The starting design was a 69-residue minibinder of four helices, set against superoxide dismutase from a Solirubrobacterales bacterium. Its second and fourth helices lay across a helical face of the target, and the second also reached a neighbouring strand. All structures and binding effects described here were computed, not observed.

Target sequence: MAGASVKVLAILRPRGASDVRAAIASHAVEELRALWQLYSQGTVREMYSPGGPGAILILETESPATAEALLEQLPLLANHVMALELIELRPFAALRMLFAEAGRD

Starting design: MSEESRERVEELVENNPILGQFMELYAESQFPADMSDEEAEEAYQEDPELQEAALEFLIELIEEQEAAA

Backbone model:
Amino acid sequence: MAGASVKVLAILRPRGASDVRAAIASHAVEELRALWQLYSQGTVREMYSPGGPGAILILETESPATAEALLEQLPLLANHVMALELIELRPFAALRMLFAEAGRD
Amino acid sequence: MSEESRERVEELVENNPILGQFMELYAESQFPADMSDEEAEEAYQEDPELQEAALEFLIELIEEQEAAA
């Protein structure tokens, strides 16, 4: 179990109608401390802004379910300020299919 | 905070951009919620005392983790 991991893309978006800036501010330091724990454990590897509201995280965990469980403990997700979408990232294997289709038929 | 700890963490930040992200996010948490992200970024870059506070926050995180290990 511990020897296998998957790379997971996490997309966090505001849940909507409330003033998201005030809600984020009220949890900001707690969120940072929780993110630090995930980073220091090697779980969260990268953090990005998507150029608009939200956040993008790259994680390495045992499974997407593990990533979901850990991220749902973050204050902004736990308090329903943000919503979470997860996409498992796999090696880019589609290149073989692209080259196969490039052949004439 | 010791000068050695400060210099060590400053070097880590230069080599690990994600550590700088934690500092910037801490600094943003200190601004009014209605300030835009762009305004907060500019204010942080022009505020050496806030940059120092953000560095102290990061040093605290690192040292607490090392003491717990």
């Amino acid at each position: 179990m511990a020897g296998a991991s998957v790379k997971v893309l996490a997309i966090l978006r505001p849940r909507g109608a409330s003033d998201v800036r005030a809600a984020i501010a009220s949890h900001a330091v707690e969120e940072l401390r929780a993110l630090w724990q995930l980073y220091s454990q090697g779980t969260v590897r990268e953090m990005y802004s998507p150029g608009g509201p939200g956040a993008i995280l790259i994680l390495e965990t045992e499974s997407p379910a593990t990533a979901e469980a850990l991220l749902e403990q973050l204050p902004l997700l736990a308090n329903h300020v943000m919503a979470l979408e997860l996409i498992e990232l796999r090696p880019f294997a589609a290149l073989r299919m692209l080259f196969a289709e490039a052949g004439r038929d | 905070m010791s000068e050695e700890s400060r210099e060590r963490v400053e070097e880590l930040v230069e080599n690990n951009p994600i550590l700088g992200q934690f500092m910037e996010l801490y600094a943003e948490s200190q601004f009014p919620a209605d300030m835009s992200d762009e305004e907060a970024e500019e204010a942080y870059q022009e505020d050496p005392e806030l940059q120092e506070a953000a560095l102290e926050f990061l040093i605290e995180l690192i040292e607490e983790q090392e003491a717990a290990a």

The binder's I18, L19, F22, L25, F57, L58, L61 and I62 covered a largely nonpolar patch built around the target's L32, W36, Y39 and M47. At the rim, binder E60 and E64 formed salt bridges with target R33, and binder D37 with target R21. Every mutation below is in the binder.

The first mutant combined F22M, E28M and I62V. F22 had nestled among target L35, W36, Y39 and M47, I62 had touched W36, and E28 had no lasting partner. Our model suggested that the set greatly hindered recognition. M22 kept only target W36, and a new backbone hydrogen bond from M28 to target R21 did not compensate. A flexible methionine probably filled the site less well than a ring.

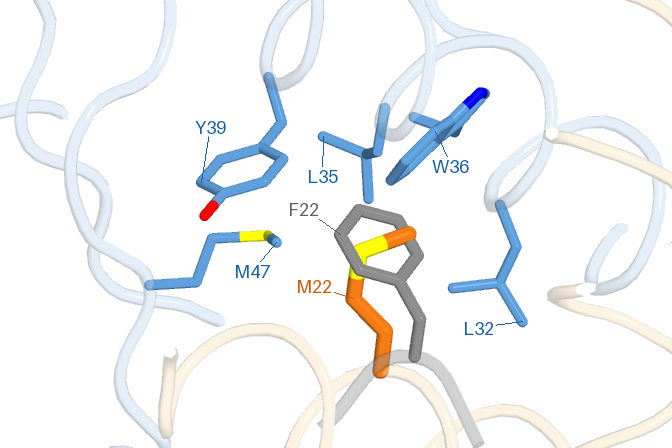
F22M beside target L32, L35, W36, Y39 and M47, with the old side chain gray, the new one orange and target residues blue. The close-ups each come from a single predicted structure, whose polar contacts are dashed; the discussion ignores those that don't recur across predictions.

D37E, E60D and L61H altered the acids paired with target R21 and R33, and a leucine lying against R33 and W36. Predicted engagement waned sharply. Neither new acid kept its salt bridge, and H61 retained only target W36. Charge alone was apparently insufficient without the matching side-chain length.

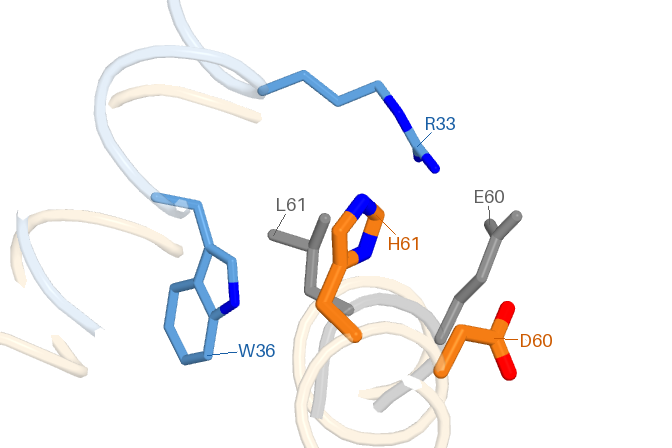
L61H and E60D with target R33 and W36.

F57L and E64D changed a ring resting on target L32 and the other acid paired with R33. In this variant, modelled recognition was much poorer. D64 kept its salt bridge, but L57 only grazed target V29 and L32, and the binder shifted. The ring may have helped seat the fourth helix.

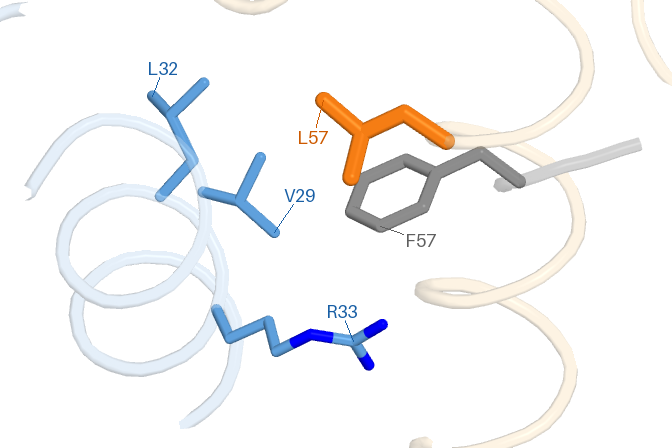
F57L with target V29, L32 and R33.

Q21M replaced a hydrogen bond donor to the backbone of target M47, while L61W enlarged the leucine beside target R33 and W36. With these, the binder's predicted hold loosened greatly. No reliable placement emerged, so crowding by the tryptophan and loss of the hydrogen bond remained conjectures.

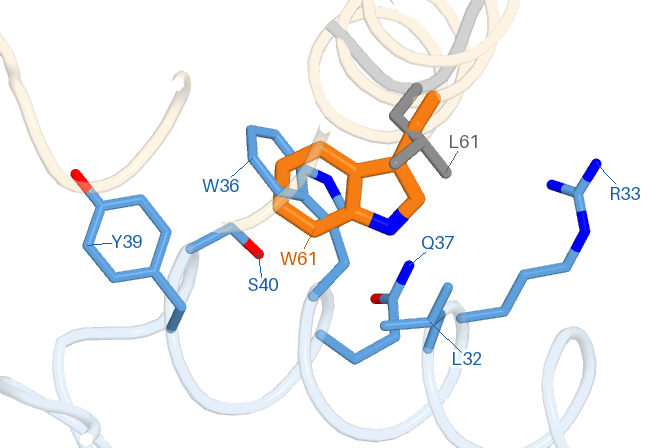
L61W, laid onto the earlier design's pose, with target L32, R33, W36, Y39 and S40.

Y26Q and D37Q replaced a tyrosine brushing target V29 and L32 and the acid paired with R21. The mutations compromised predicted affinity. Q26 lay against target L32, while neutral Q37 gave up the salt bridge. Loss of either the ring or the charge could have contributed.

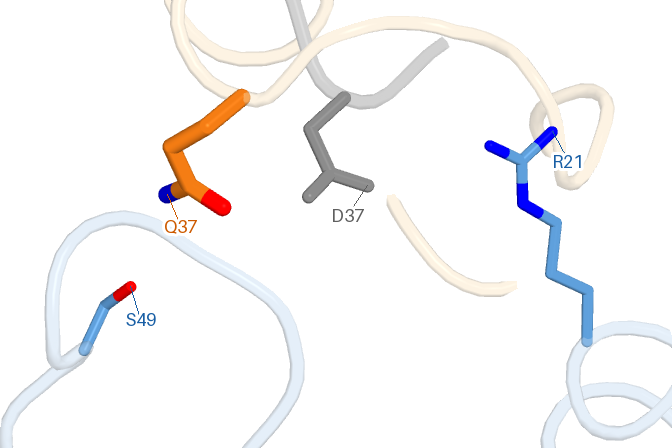
D37Q with target R21 and S49.

L19W, L61P and E64L were examined next, at positions contacting target W36 and Y39, R33 and W36, and R33, respectively. Computed binding was greatly diminished, and the complex could not be modelled with confidence. Proline lacks the amide hydrogen a helix needs, making it one plausible cause.

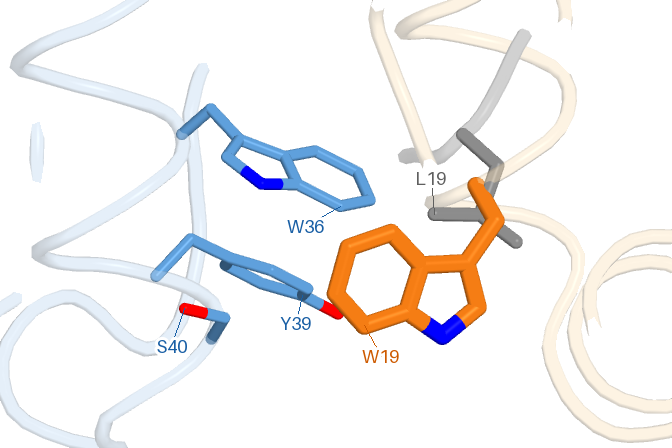
L19W with target W36, Y39 and S40.

F22L, L61I and Q65Y changed three neighbours of target W36, the last of them hydrogen-bonded to it. Our model suggested that recognition was severely hindered, and it gave no dependable arrangement. A smaller residue at 22, a β-branched one at 61 and a bulky one at 65 may together have spoiled the fit.

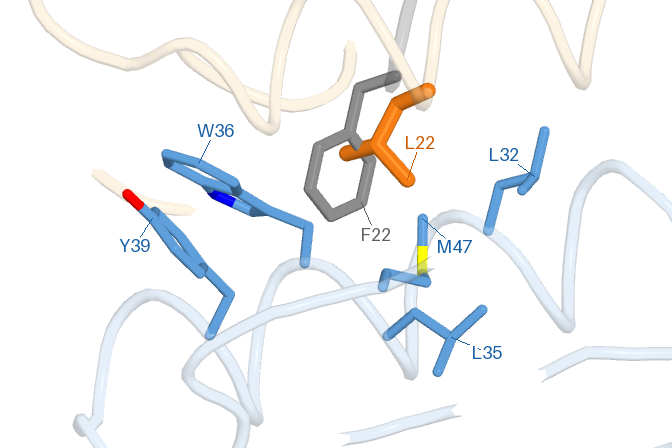
F22L with target L32, L35, W36, Y39 and M47.

I62Y and Q65A altered a nonpolar contact and a hydrogen bond, both with target W36. Engagement was predicted to fall steeply, and the binder's position became uncertain. Alanine cannot supply that bond, and tyrosine may have been too large.

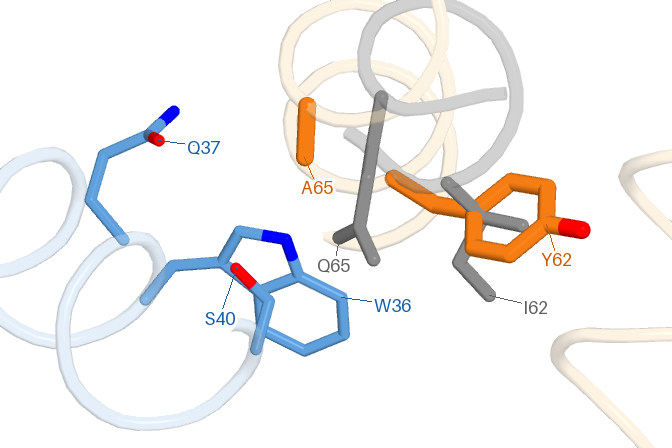
Q65A and I62Y with target W36, Q37 and S40.

F57E, E60Q and I62Y changed the fourth helix where it met target L32, R33 and W36, respectively. Computed recognition was far poorer, again without a trustworthy structure. Placing a charge beside a leucine while neutralizing an arginine's partner probably mismatched both surfaces.

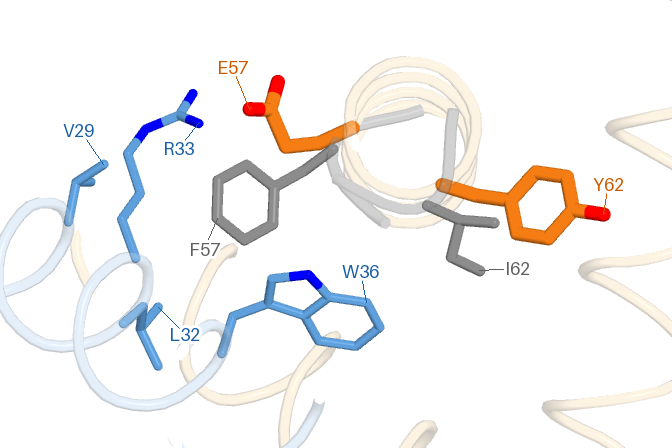
F57E and I62Y, laid onto the earlier design's pose, with target V29, L32, R33 and W36.

L19A trimmed a contact with target W36 and Y39, A33V enlarged a loop residue touching target A22, and E56A removed an unpartnered acid. The modelled hold loosened. V33 met target R21 and hydrogen-bonded to it through the backbone, but A19 scarcely reached W36. The lost nonpolar cover may have outweighed the loop's gain.

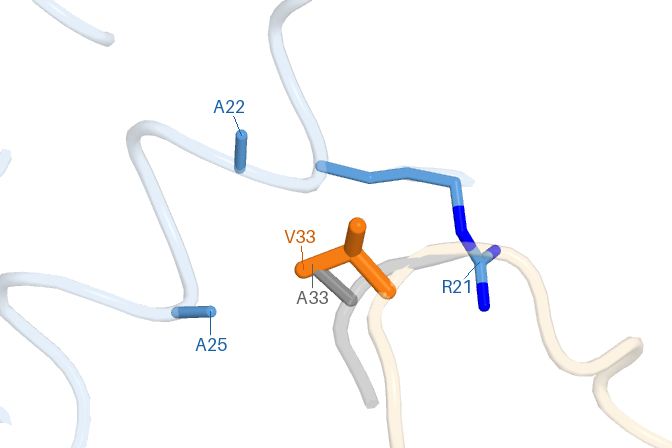
A33V with target R21, A22 and A25.

A33V was then joined by I18E and L25M. I18 had covered target Y39, E46 and M47, and L25 had touched L32. The mutations severely compromised predicted affinity. M25 kept its contact and V33 reached target R21 and A22, but E18, though hydrogen-bonded to Y39, left the strand. An acid near target E46 was plausibly unwelcome.

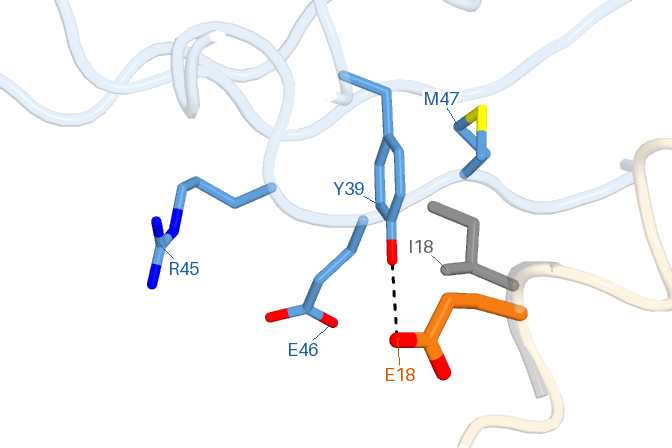
I18E with target Y39, R45, E46 and M47.

F57L and L61Y swapped the ring over target L32 for leucine, and the leucine by R33 and W36 for a ring. Predicted binding was much diminished, with no credible placement. Bulk at one position apparently could not substitute for bulk at the other.

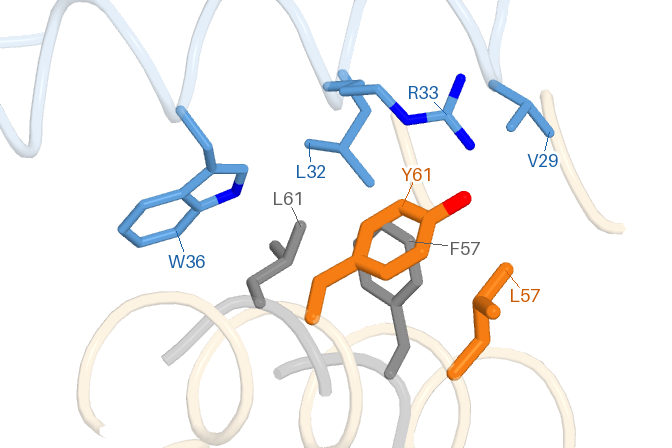
L61Y and F57L with target V29, L32, R33 and W36.

I18S and L25M revisited the contacts with target Y39, E46 and M47 and with L32. Our model suggested that they strongly hindered recognition. M25 still touched target L32, whereas S18 kept only Y39. Both polar replacements at 18 had thus lost the strand, a likely cost, although L25M accompanied each.

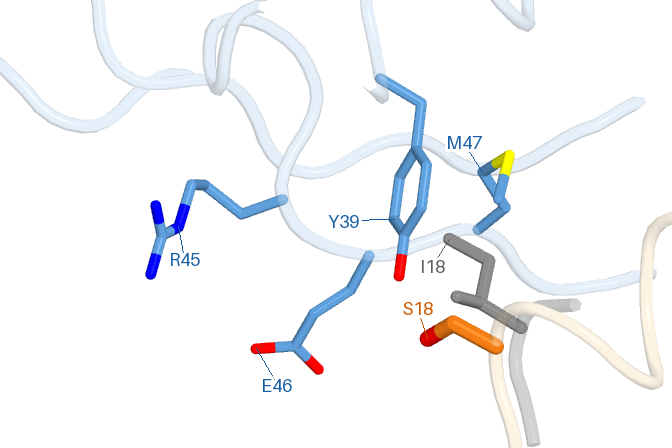
I18S with target Y39, R45, E46 and M47.

L12M changed a first-helix residue with no lasting target contact, and A33P the loop alanine on target A22. Predicted engagement intensified. P33 spread over target R21, A22 and A25, and binder N16 gained a hydrogen bond to target Y39, although the salt bridge from binder D37 vanished. Proline may have steadied the loop, but its effect was not separable from that of M12. This mutant replaced the starting design as the best design so far.

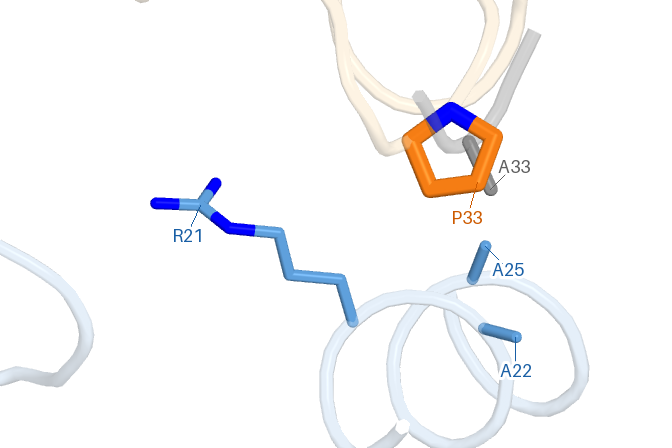
A33P with target R21, A22 and A25.

On that background, P33V replaced the proline lying on target R21, A22 and A25, while F31L in the loop and E42A in the third helix changed residues without lasting contacts. Modelled recognition was better. Yet V33 only skimmed target R21 and A25, and L31 and A42 stayed clear, so the contacts did not explain the gain. All three mutations were carried forward into the best design so far.

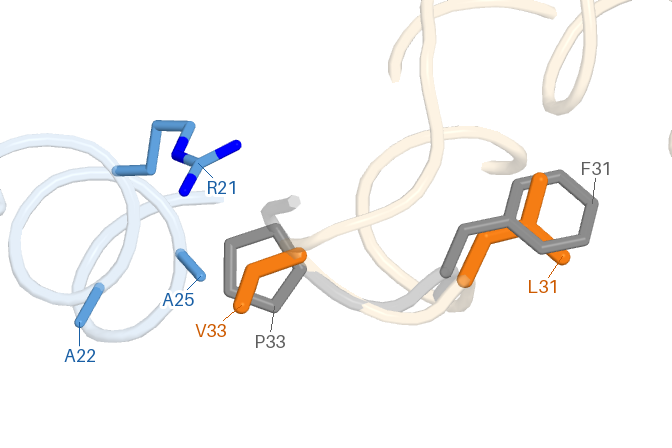
P33V and F31L with target R21, A22 and A25.

N16D and Y26A changed the loop residue hydrogen-bonded to target Y39 and a ring that now rested on V29. The predicted hold loosened considerably. D16 kept the bond, while A26 lost target V29 and merely brushed L32. The missing ring or the added charge may have been responsible.

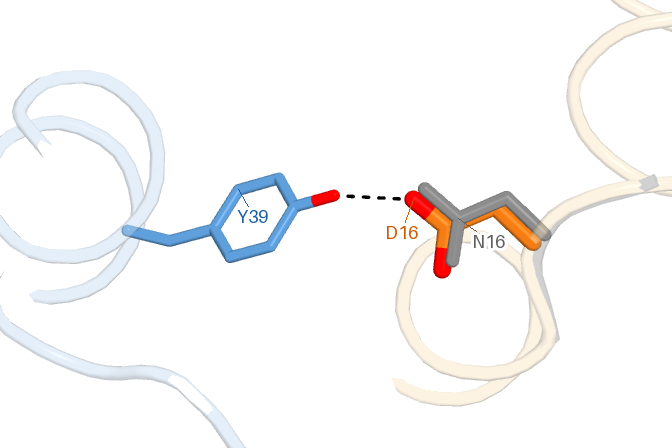
N16D with target Y39.

Y26A was next combined with V33P and I62V, at positions touching target V29, grazing R21 and A25, and touching W36, respectively. The mutations heavily compromised computed affinity. P33 settled on target R21 and A25 and V62 kept W36, but V29 was again lost, as was the hydrogen bond from binder N16. The recurrence of Y26A implicated the missing ring without proving it.

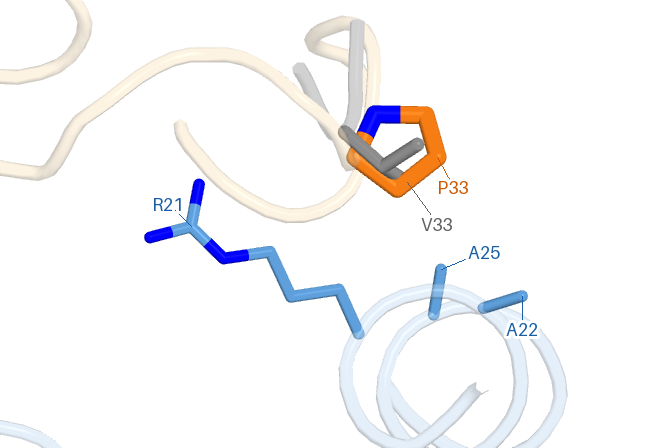
V33P with target R21, A22 and A25.

Q21M, Y26F and L58I were examined at the hydrogen bond to target M47 and the contacts with V29 and W36. Predicted binding was diminished. F26 preserved its contact, but M21 touched target M47 without a hydrogen bond, I58 lost W36, and binder N16 and F22 let go of Y39. These losses probably added up.

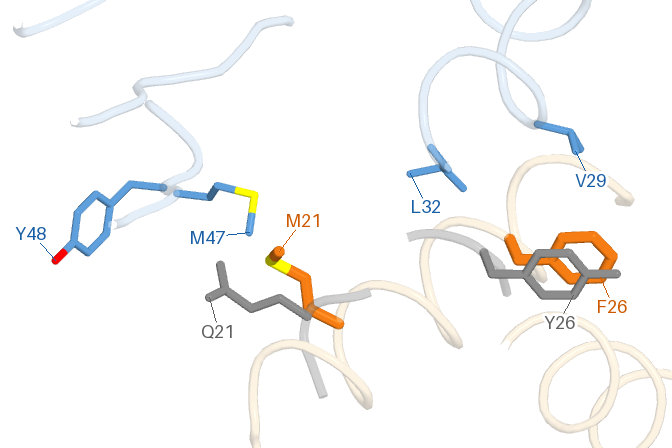
Y26F and Q21M with target V29, L32, M47 and Y48.

The best design overall carried L12M, F31L, A33V and E42A. It was predicted to bind better than the starting design, with a confidently modelled interface.

Final design: MSEESRERVEEMVENNPILGQFMELYAESQLPVDMSDEEAEAAYQEDPELQEAALEFLIELIEEQEAAA

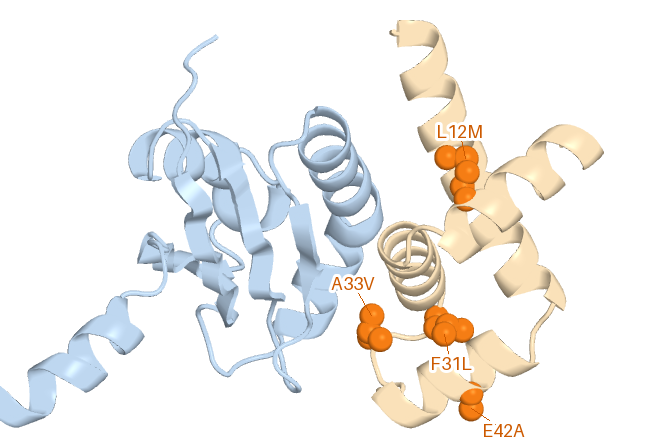
The final complex, with the target pale blue, the binder pale orange and side chains that differ from the start as orange spheres.

Because mutations always came in groups, preferences at single positions are inferences. The predictions favored a close nonpolar fit around target W36, supplied by binder L19, F22, L58, L61 and I62. They favored aromatic rings at binder 22, 26 and 57, a leucine at 25 beside target L32, and a branched nonpolar residue at 18 spanning target Y39 and M47. At the rim, they favored glutamates at binder 60 and 64 for target R33, and amides at 16 and 21 for target Y39 and the M47 backbone. The salt bridge to target R21 was dispensable, and gains came from changes in the loop around binder 33 and away from the interface. The changes to avoid, by these predictions, were shrinking the rings, putting polar groups on the nonpolar patch, shortening the glutamates, and placing bulky rings or proline at binder 61 and 62.